Editing a nanobody against an Arenimonas cupin protein

The target was a cupin domain-containing protein from unclassified Arenimonas.

Target sequence: MSRLRRLDYASTPHEPYEVAPEKMRAGSPKQILSNHFSNAAGNFHSGFWEAEPGIWQVNYTEFEYCEILQGVIVMTEDGGEAQTVRAGDRFTLEPGYRGTWEVREYARKVYVIYEP

Starting nanobody, numbered sequentially along the chain: QVQLVESGGGLVQAGGSLRLSCAVSGRTVSSYAMGWFRQAPGKEREFVATILSYLDALLYADSVKGRFTISRDTAKNMVFLQMNSLKIEDTALYYCAVGRRSLLKGPSEPEAYDYWGQGTQVTVSS

All structures, and all gains or losses in binding, were computed rather than measured.

Ser31Thr, in CDR1, lowered predicted affinity relative to the starting nanobody, which remained the baseline. Neither serine nor threonine held a steady contact with the target, so the contacts at this position do not explain the loss.

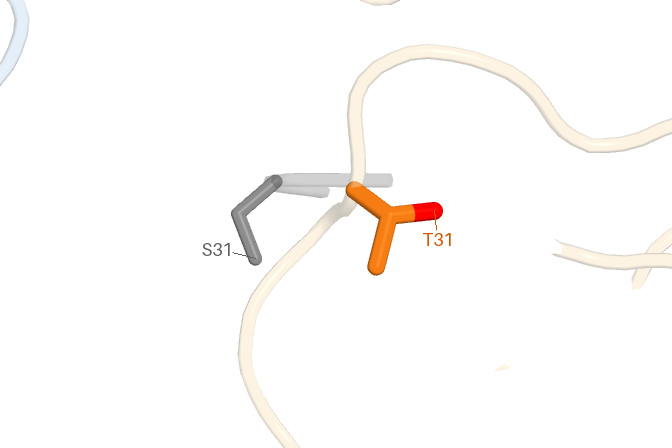
Ser31Thr, with the old binder laid onto the new pose, the old side chain gray and the new one orange; target residues, blue in other close-ups, are too distant to draw. The close-ups each come from a single predicted structure, whose polar contacts are dashed; the text goes by what most predictions agree on, which may be fewer bonds.

Ser31Thr/Ser102Asp also scored below the baseline. In CDR3, Ser102 had grazed target His45 and Glu115, whereas aspartate found no steady partner and the nanobody shifted. Repulsion from Glu115 is conceivable, but Ser31Thr had already been unfavorable alone.

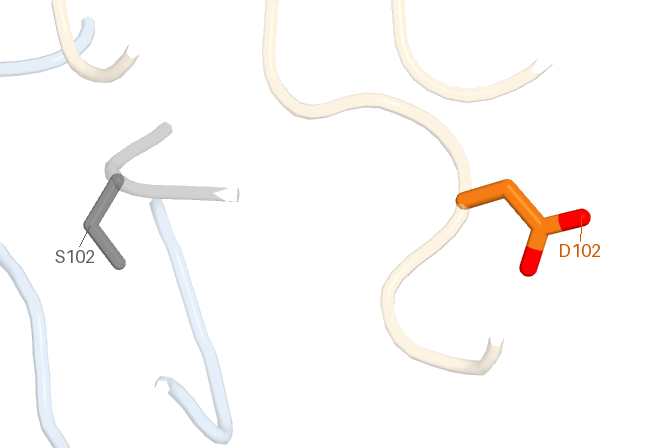
Ser102Asp, with the old binder laid onto the new pose and no target residue near enough to draw.

Leu55Phe, in CDR2, was predicted to impair binding. Leucine had rested on target Tyr17, while phenylalanine lay against Leu33, Trp49, Glu64, Tyr111 and Ile113. The pose moved, and binder Tyr54 lost its hydrogen bond and packing with target Glu64. The larger ring probably gained its contacts at its neighbor's expense.

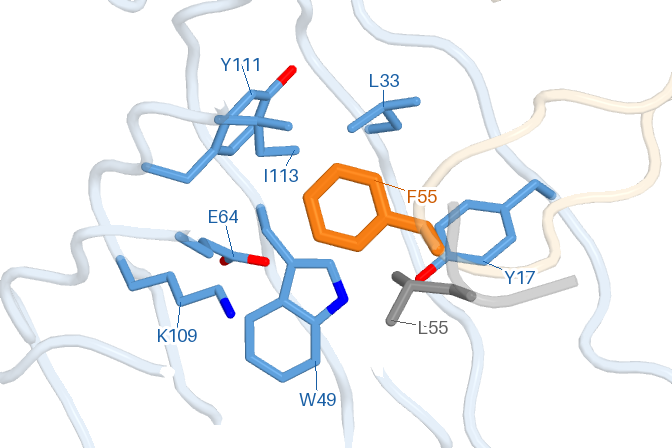
Leu55Phe with target residues including Tyr17, Trp49 and Glu64.

With Ser31Thr/Leu58Met, predicted affinity decreased sharply. Leu58 in CDR2 had formed a backbone-to-backbone hydrogen bond with target Glu18 and packed against Glu18 and Ala20. The mutant could not be placed reliably on the target, leaving the cause unclear.

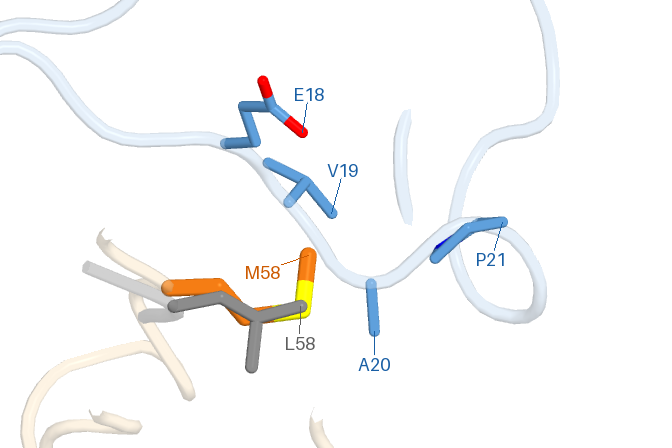
Leu58Met with target Glu18, Val19, Ala20 and Pro21.

Leu55Pro/Arg101Glu scored far below the baseline. Binder Leu55 had touched target Tyr17, and Arg101 in CDR3 had lain against target Gly42 and Asn43. No dependable pose emerged. Proline may have distorted CDR2, or glutamate may have suited the target's acidic surface poorly.

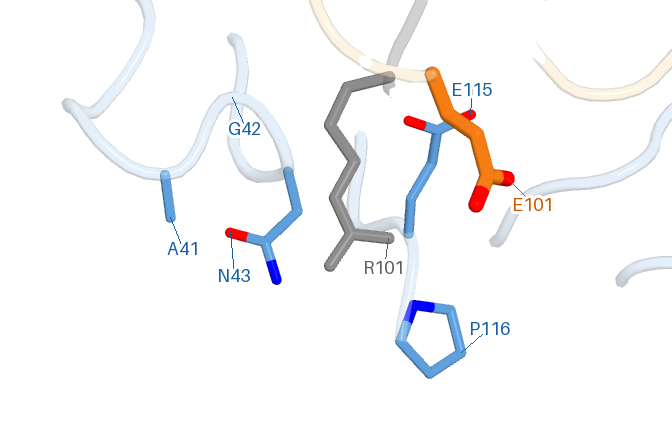
Arg101Glu, laid onto the earlier design's pose, with target Gly42, Asn43 and Glu115.

Ser31Thr/Leu52Arg/Lys105Glu increased predicted affinity and became the baseline. In CDR2, Leu52 had only brushed target Leu33, but arginine formed a salt bridge with target Glu15. Binder Thr31 now packed against target Thr61, while position 105 in CDR3 stayed at the fringe of the interface. Binder Ser53 and the Tyr54 backbone gained hydrogen bonds to target Glu62, although binder Leu55 and Leu59 left target Tyr17. The new charge pair is a plausible reason for the gain, but it was never isolated.

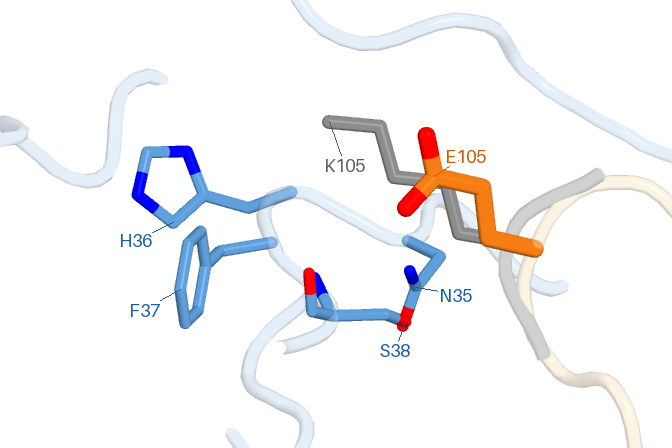
Lys105Glu with target Asn35, His36, Phe37 and Ser38.

Predicted affinity was much lower for Tyr54Val/Glu105Ile. Binder Tyr54 had sat among target Leu33, Tyr60, Glu62, Glu64 and Ile113, with hydrogen bonds from its hydroxyl to Glu64 and Lys109. Valine retained only packing against Glu62. Binder Ile105 settled against target Asn35 and Ser38, which apparently could not make up for losing the ring and its polar tip.

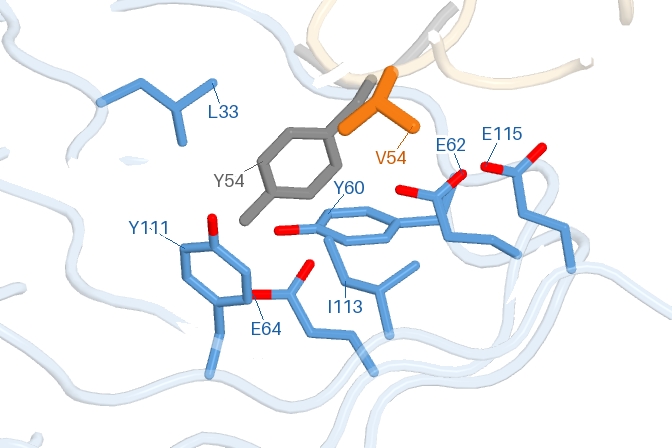
Tyr54Val with target residues including Leu33, Glu62, Glu64 and Ile113.

Leu58Met/Ser108Arg was predicted to improve binding, and both edits were carried forward. Methionine preserved leucine's backbone bond to target Glu18 and its packing along Glu18, Val19 and Ala20, while binder Leu59 regained target Tyr17. Position 108 in CDR3 had no steady contact before or after. Arginine might have added long-range attraction to the acidic target, but the contacts do not show which edit helped.

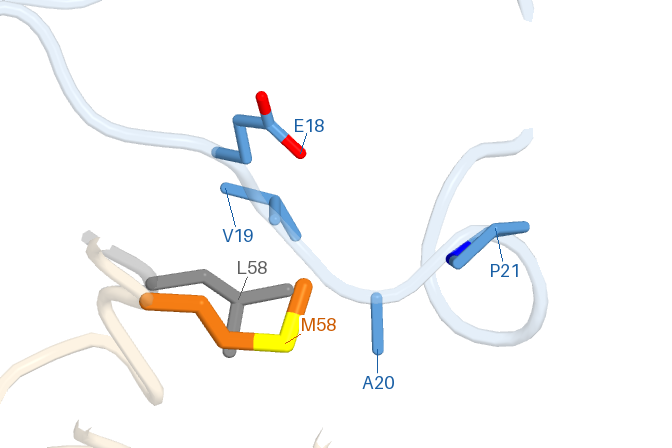
Leu58Met alongside target residues Glu18 through Pro21.

Thr31Ile/Tyr54Trp brought a large decrease in predicted affinity. Binder Thr31 had touched target Thr61, and binder Tyr54 had hydrogen-bonded to target Glu64. The mutant's placement was uncertain. Tryptophan is bulkier and lacks the hydroxyl, so an aromatic ring alone may not suffice, though isoleucine could also have contributed.

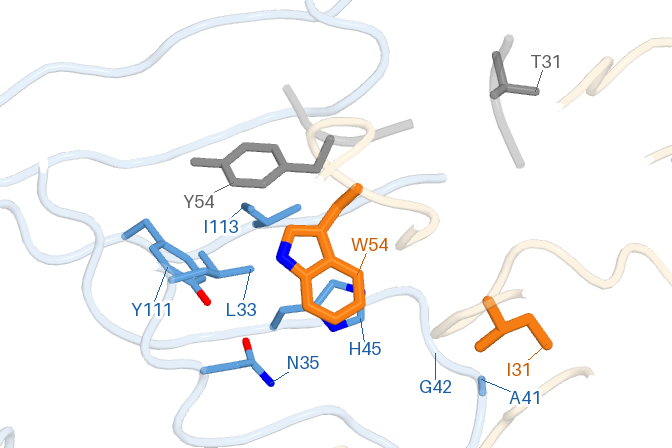
Tyr54Trp and Thr31Ile with target residues including Leu33, His45 and Tyr111.

Met58Arg/Arg101Asn was predicted to impair binding severely. Binder Arg58 kept the backbone bond to target Glu18 and added a salt bridge to Glu22, but stopped packing against Glu18 and Val19. Binder position 101 exchanged a salt bridge with target Glu115 for hydrogen bonds to the backbone of Ala41 and Gly42. The new polar contacts seem to have been worth less than what they replaced.

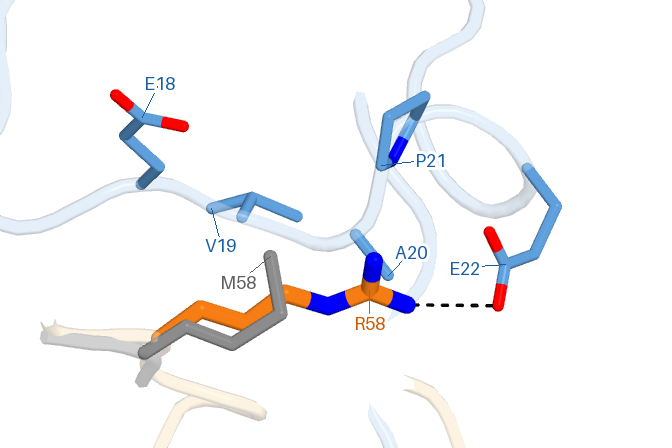
Met58Arg with target residues Glu18 through Glu22.

Ser102Asp, on its own, scored above the baseline and was kept. Serine had hydrogen-bonded to target Glu115, whereas aspartate made a backbone-to-backbone bond with target Gly42, despite lying near the like-charged Glu62. Binder Thr31 gained packing against target Glu115, and binder Ser53 and Tyr54 gained hydrogen bonds to target Thr61 and Lys109, respectively. The benefit probably came from this wider adjustment. Since the same edit had been part of an unfavorable pair earlier, its value appears to depend on the surrounding sequence.

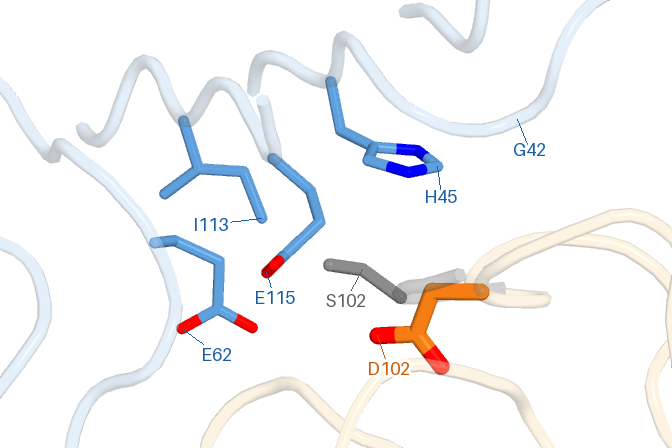
Ser102Asp with target Gly42, His45, Glu62, Ile113 and Glu115.

For Ser53Asn/Asp56Glu/Ala57Leu, all in CDR2, predicted affinity was far lower. Asn53 kept the hydrogen bond to target Thr61 but lost the one to Glu62. Glu56 preserved the salt bridge with target Lys23 while approaching negatively charged Glu22. Leu57 extended alanine's contact with target Tyr17 to Val19, Gln31 and Leu33. Binder Arg52 also lost its bridge to target Glu15, suggesting that the three larger side chains disturbed the loop's fit.

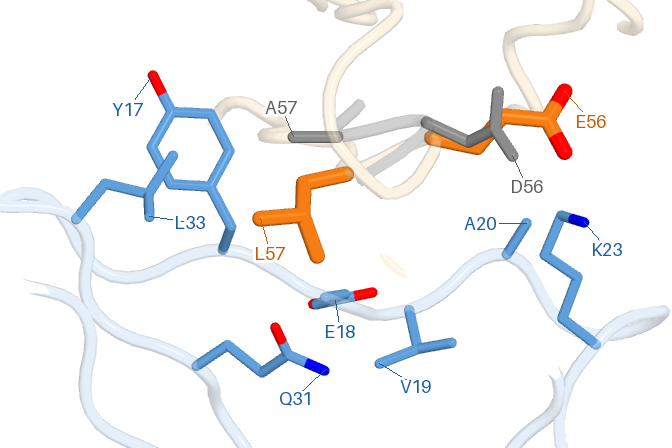
Ala57Leu and Asp56Glu with target residues including Tyr17, Val19 and Lys23.

Leu59Asn decreased predicted affinity steeply. This CDR2 leucine had packed against target Glu15 and Tyr17, and asparagine instead hydrogen-bonded to the backbone of Pro16. Binder Ser53 and Tyr54 both lost their hydrogen bonds to target Glu62. As a single edit, it suggests that nonpolar packing here helps seat the rest of the loop.

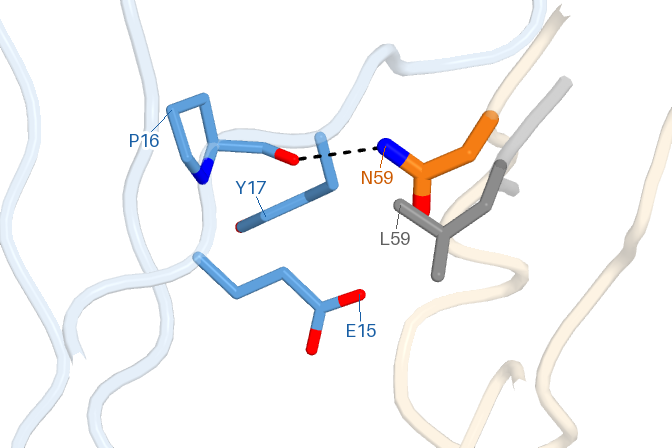
Leu59Asn with target Glu15, Pro16 and Tyr17.

Tyr54Ile/Leu104Gly fell far below the baseline in predicted affinity. It removed both the hydrogen-bonding tyrosine and a CDR3 leucine that had rested on target Asn35, His45 and Tyr111. No trustworthy pose remained, plausibly because two packing sites were weakened together.

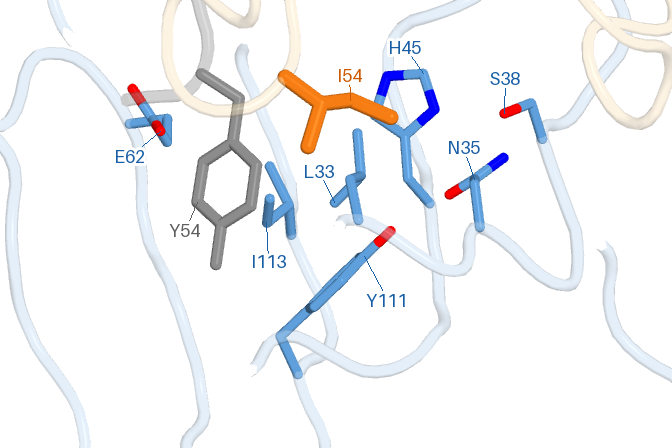
Tyr54Ile with target residues including Leu33, Tyr111 and Ile113.

Arg52Leu/Asp102Gln/Glu105His was predicted to impair binding greatly. Binder Leu52 gave up the salt bridge to target Glu15 for a glancing contact with Leu33. Binder Gln102 traded the backbone bond with target Gly42 for hydrogen bonds to His45, Glu62 and Glu115. Binder His105 only skimmed target Asn35 and Ser38, where glutamate had packed against Ser38. The result fits a useful role for Arg52, without separating it from the other edits.

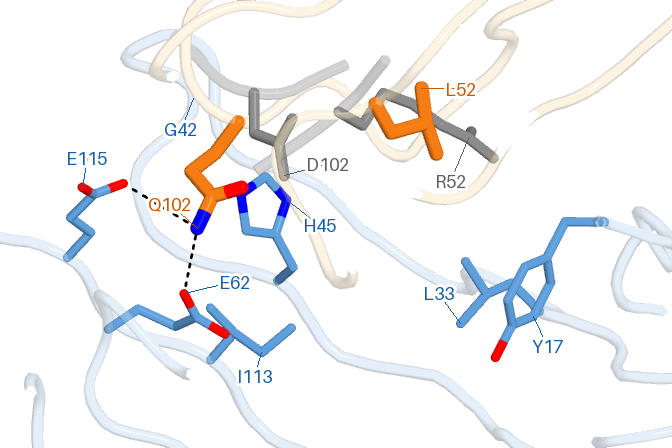
Asp102Gln and Arg52Leu with target residues including Leu33, His45, Glu62 and Glu115.

Tyr54Leu/Leu55Gln/Arg101Lys had much lower predicted affinity. In the baseline, binder Leu55 lay against target Tyr17 and Trp49, and binder Arg101 ran along target Ala41 to Asn43 and hydrogen-bonded to the Pro116 backbone. With no reliable pose to inspect, the missing tyrosine hydroxyl, a polar amide beside aromatic rings and lysine's shorter reach all remain possible causes.

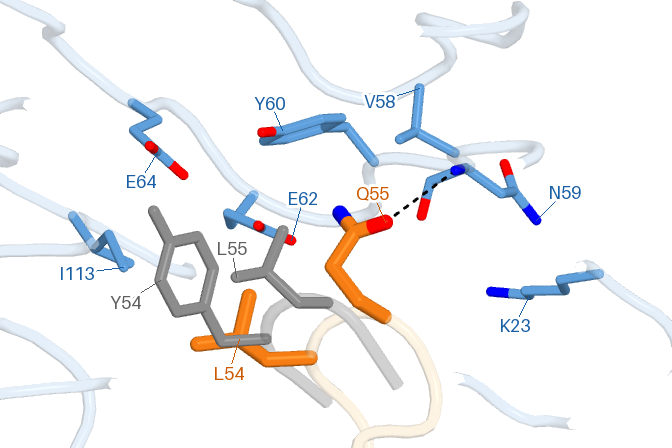
Tyr54Leu and Leu55Gln with target residues including Tyr60, Glu62 and Glu64.

Ser30Gln/Tyr54Arg/Asp102Glu scored far below the baseline. Ser30 in CDR1 had scarcely reached target Thr61, whereas binder Tyr54 and Asp102 had both made hydrogen bonds. The mutant's position on the target was unresolved. Despite the nearby glutamates, arginine may have been a poor match for target Leu33, Tyr111 and Ile113, which had lain against the tyrosine ring.

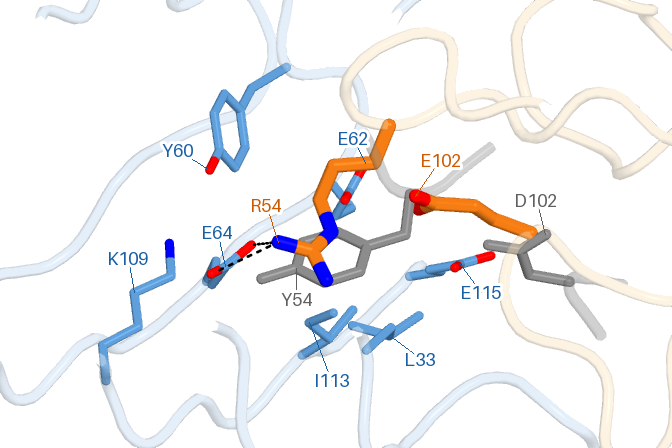
Tyr54Arg and Asp102Glu with target residues including Leu33, Glu62, Glu64 and Lys109.

The best design overall was Ser31Thr/Leu52Arg/Leu58Met/Ser102Asp/Lys105Glu/Ser108Arg. Its predicted affinity was far higher than the starting nanobody's, and its interface was modelled with confidence.

Final sequence: QVQLVESGGGLVQAGGSLRLSCAVSGRTVSTYAMGWFRQAPGKEREFVATIRSYLDAMLYADSVKGRFTISRDTAKNMVFLQMNSLKIEDTALYYCAVGRRDLLEGPREPEAYDYWGQGTQVTVSS

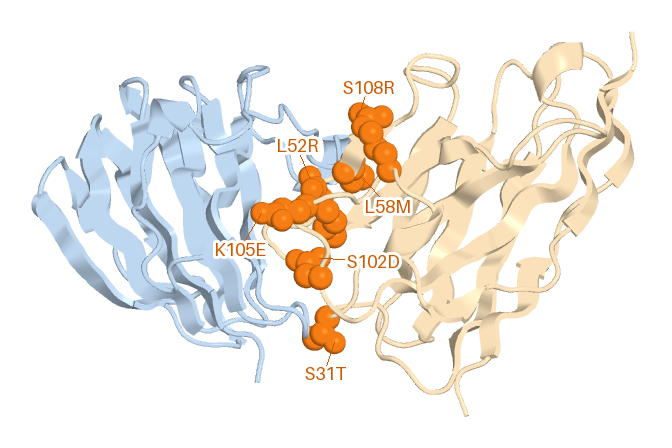
The final complex, with the target pale blue, the binder pale orange and side chains that differ from the start as orange spheres.

The predictions favor an interface carried by CDR2, with tyrosine at 54 packing among target Leu33, Tyr60, Tyr111 and Ile113 and hydrogen-bonding to Glu64 and Lys109. Every mutant that replaced it scored far lower, although each carried other edits. Leucine is favored at 55 and 59, against target Tyr17, and both are supported by single edits. Less directly, the predictions favor Arg52 for target Glu15, Asp56 for target Lys23, small residues at 53 and 57, and a nonpolar residue at 58 whose backbone pairs with target Glu18.

In CDR3, they favor Arg101 along the target's Ala41 to Asn43 loop, Leu104 against target His45 and Tyr111, and Asp102 once the other retained edits are present. They argue against enlarging side chains around binder Tyr54, making position 59 polar, or giving up established packing and hydrogen bonds merely to add contacts elsewhere.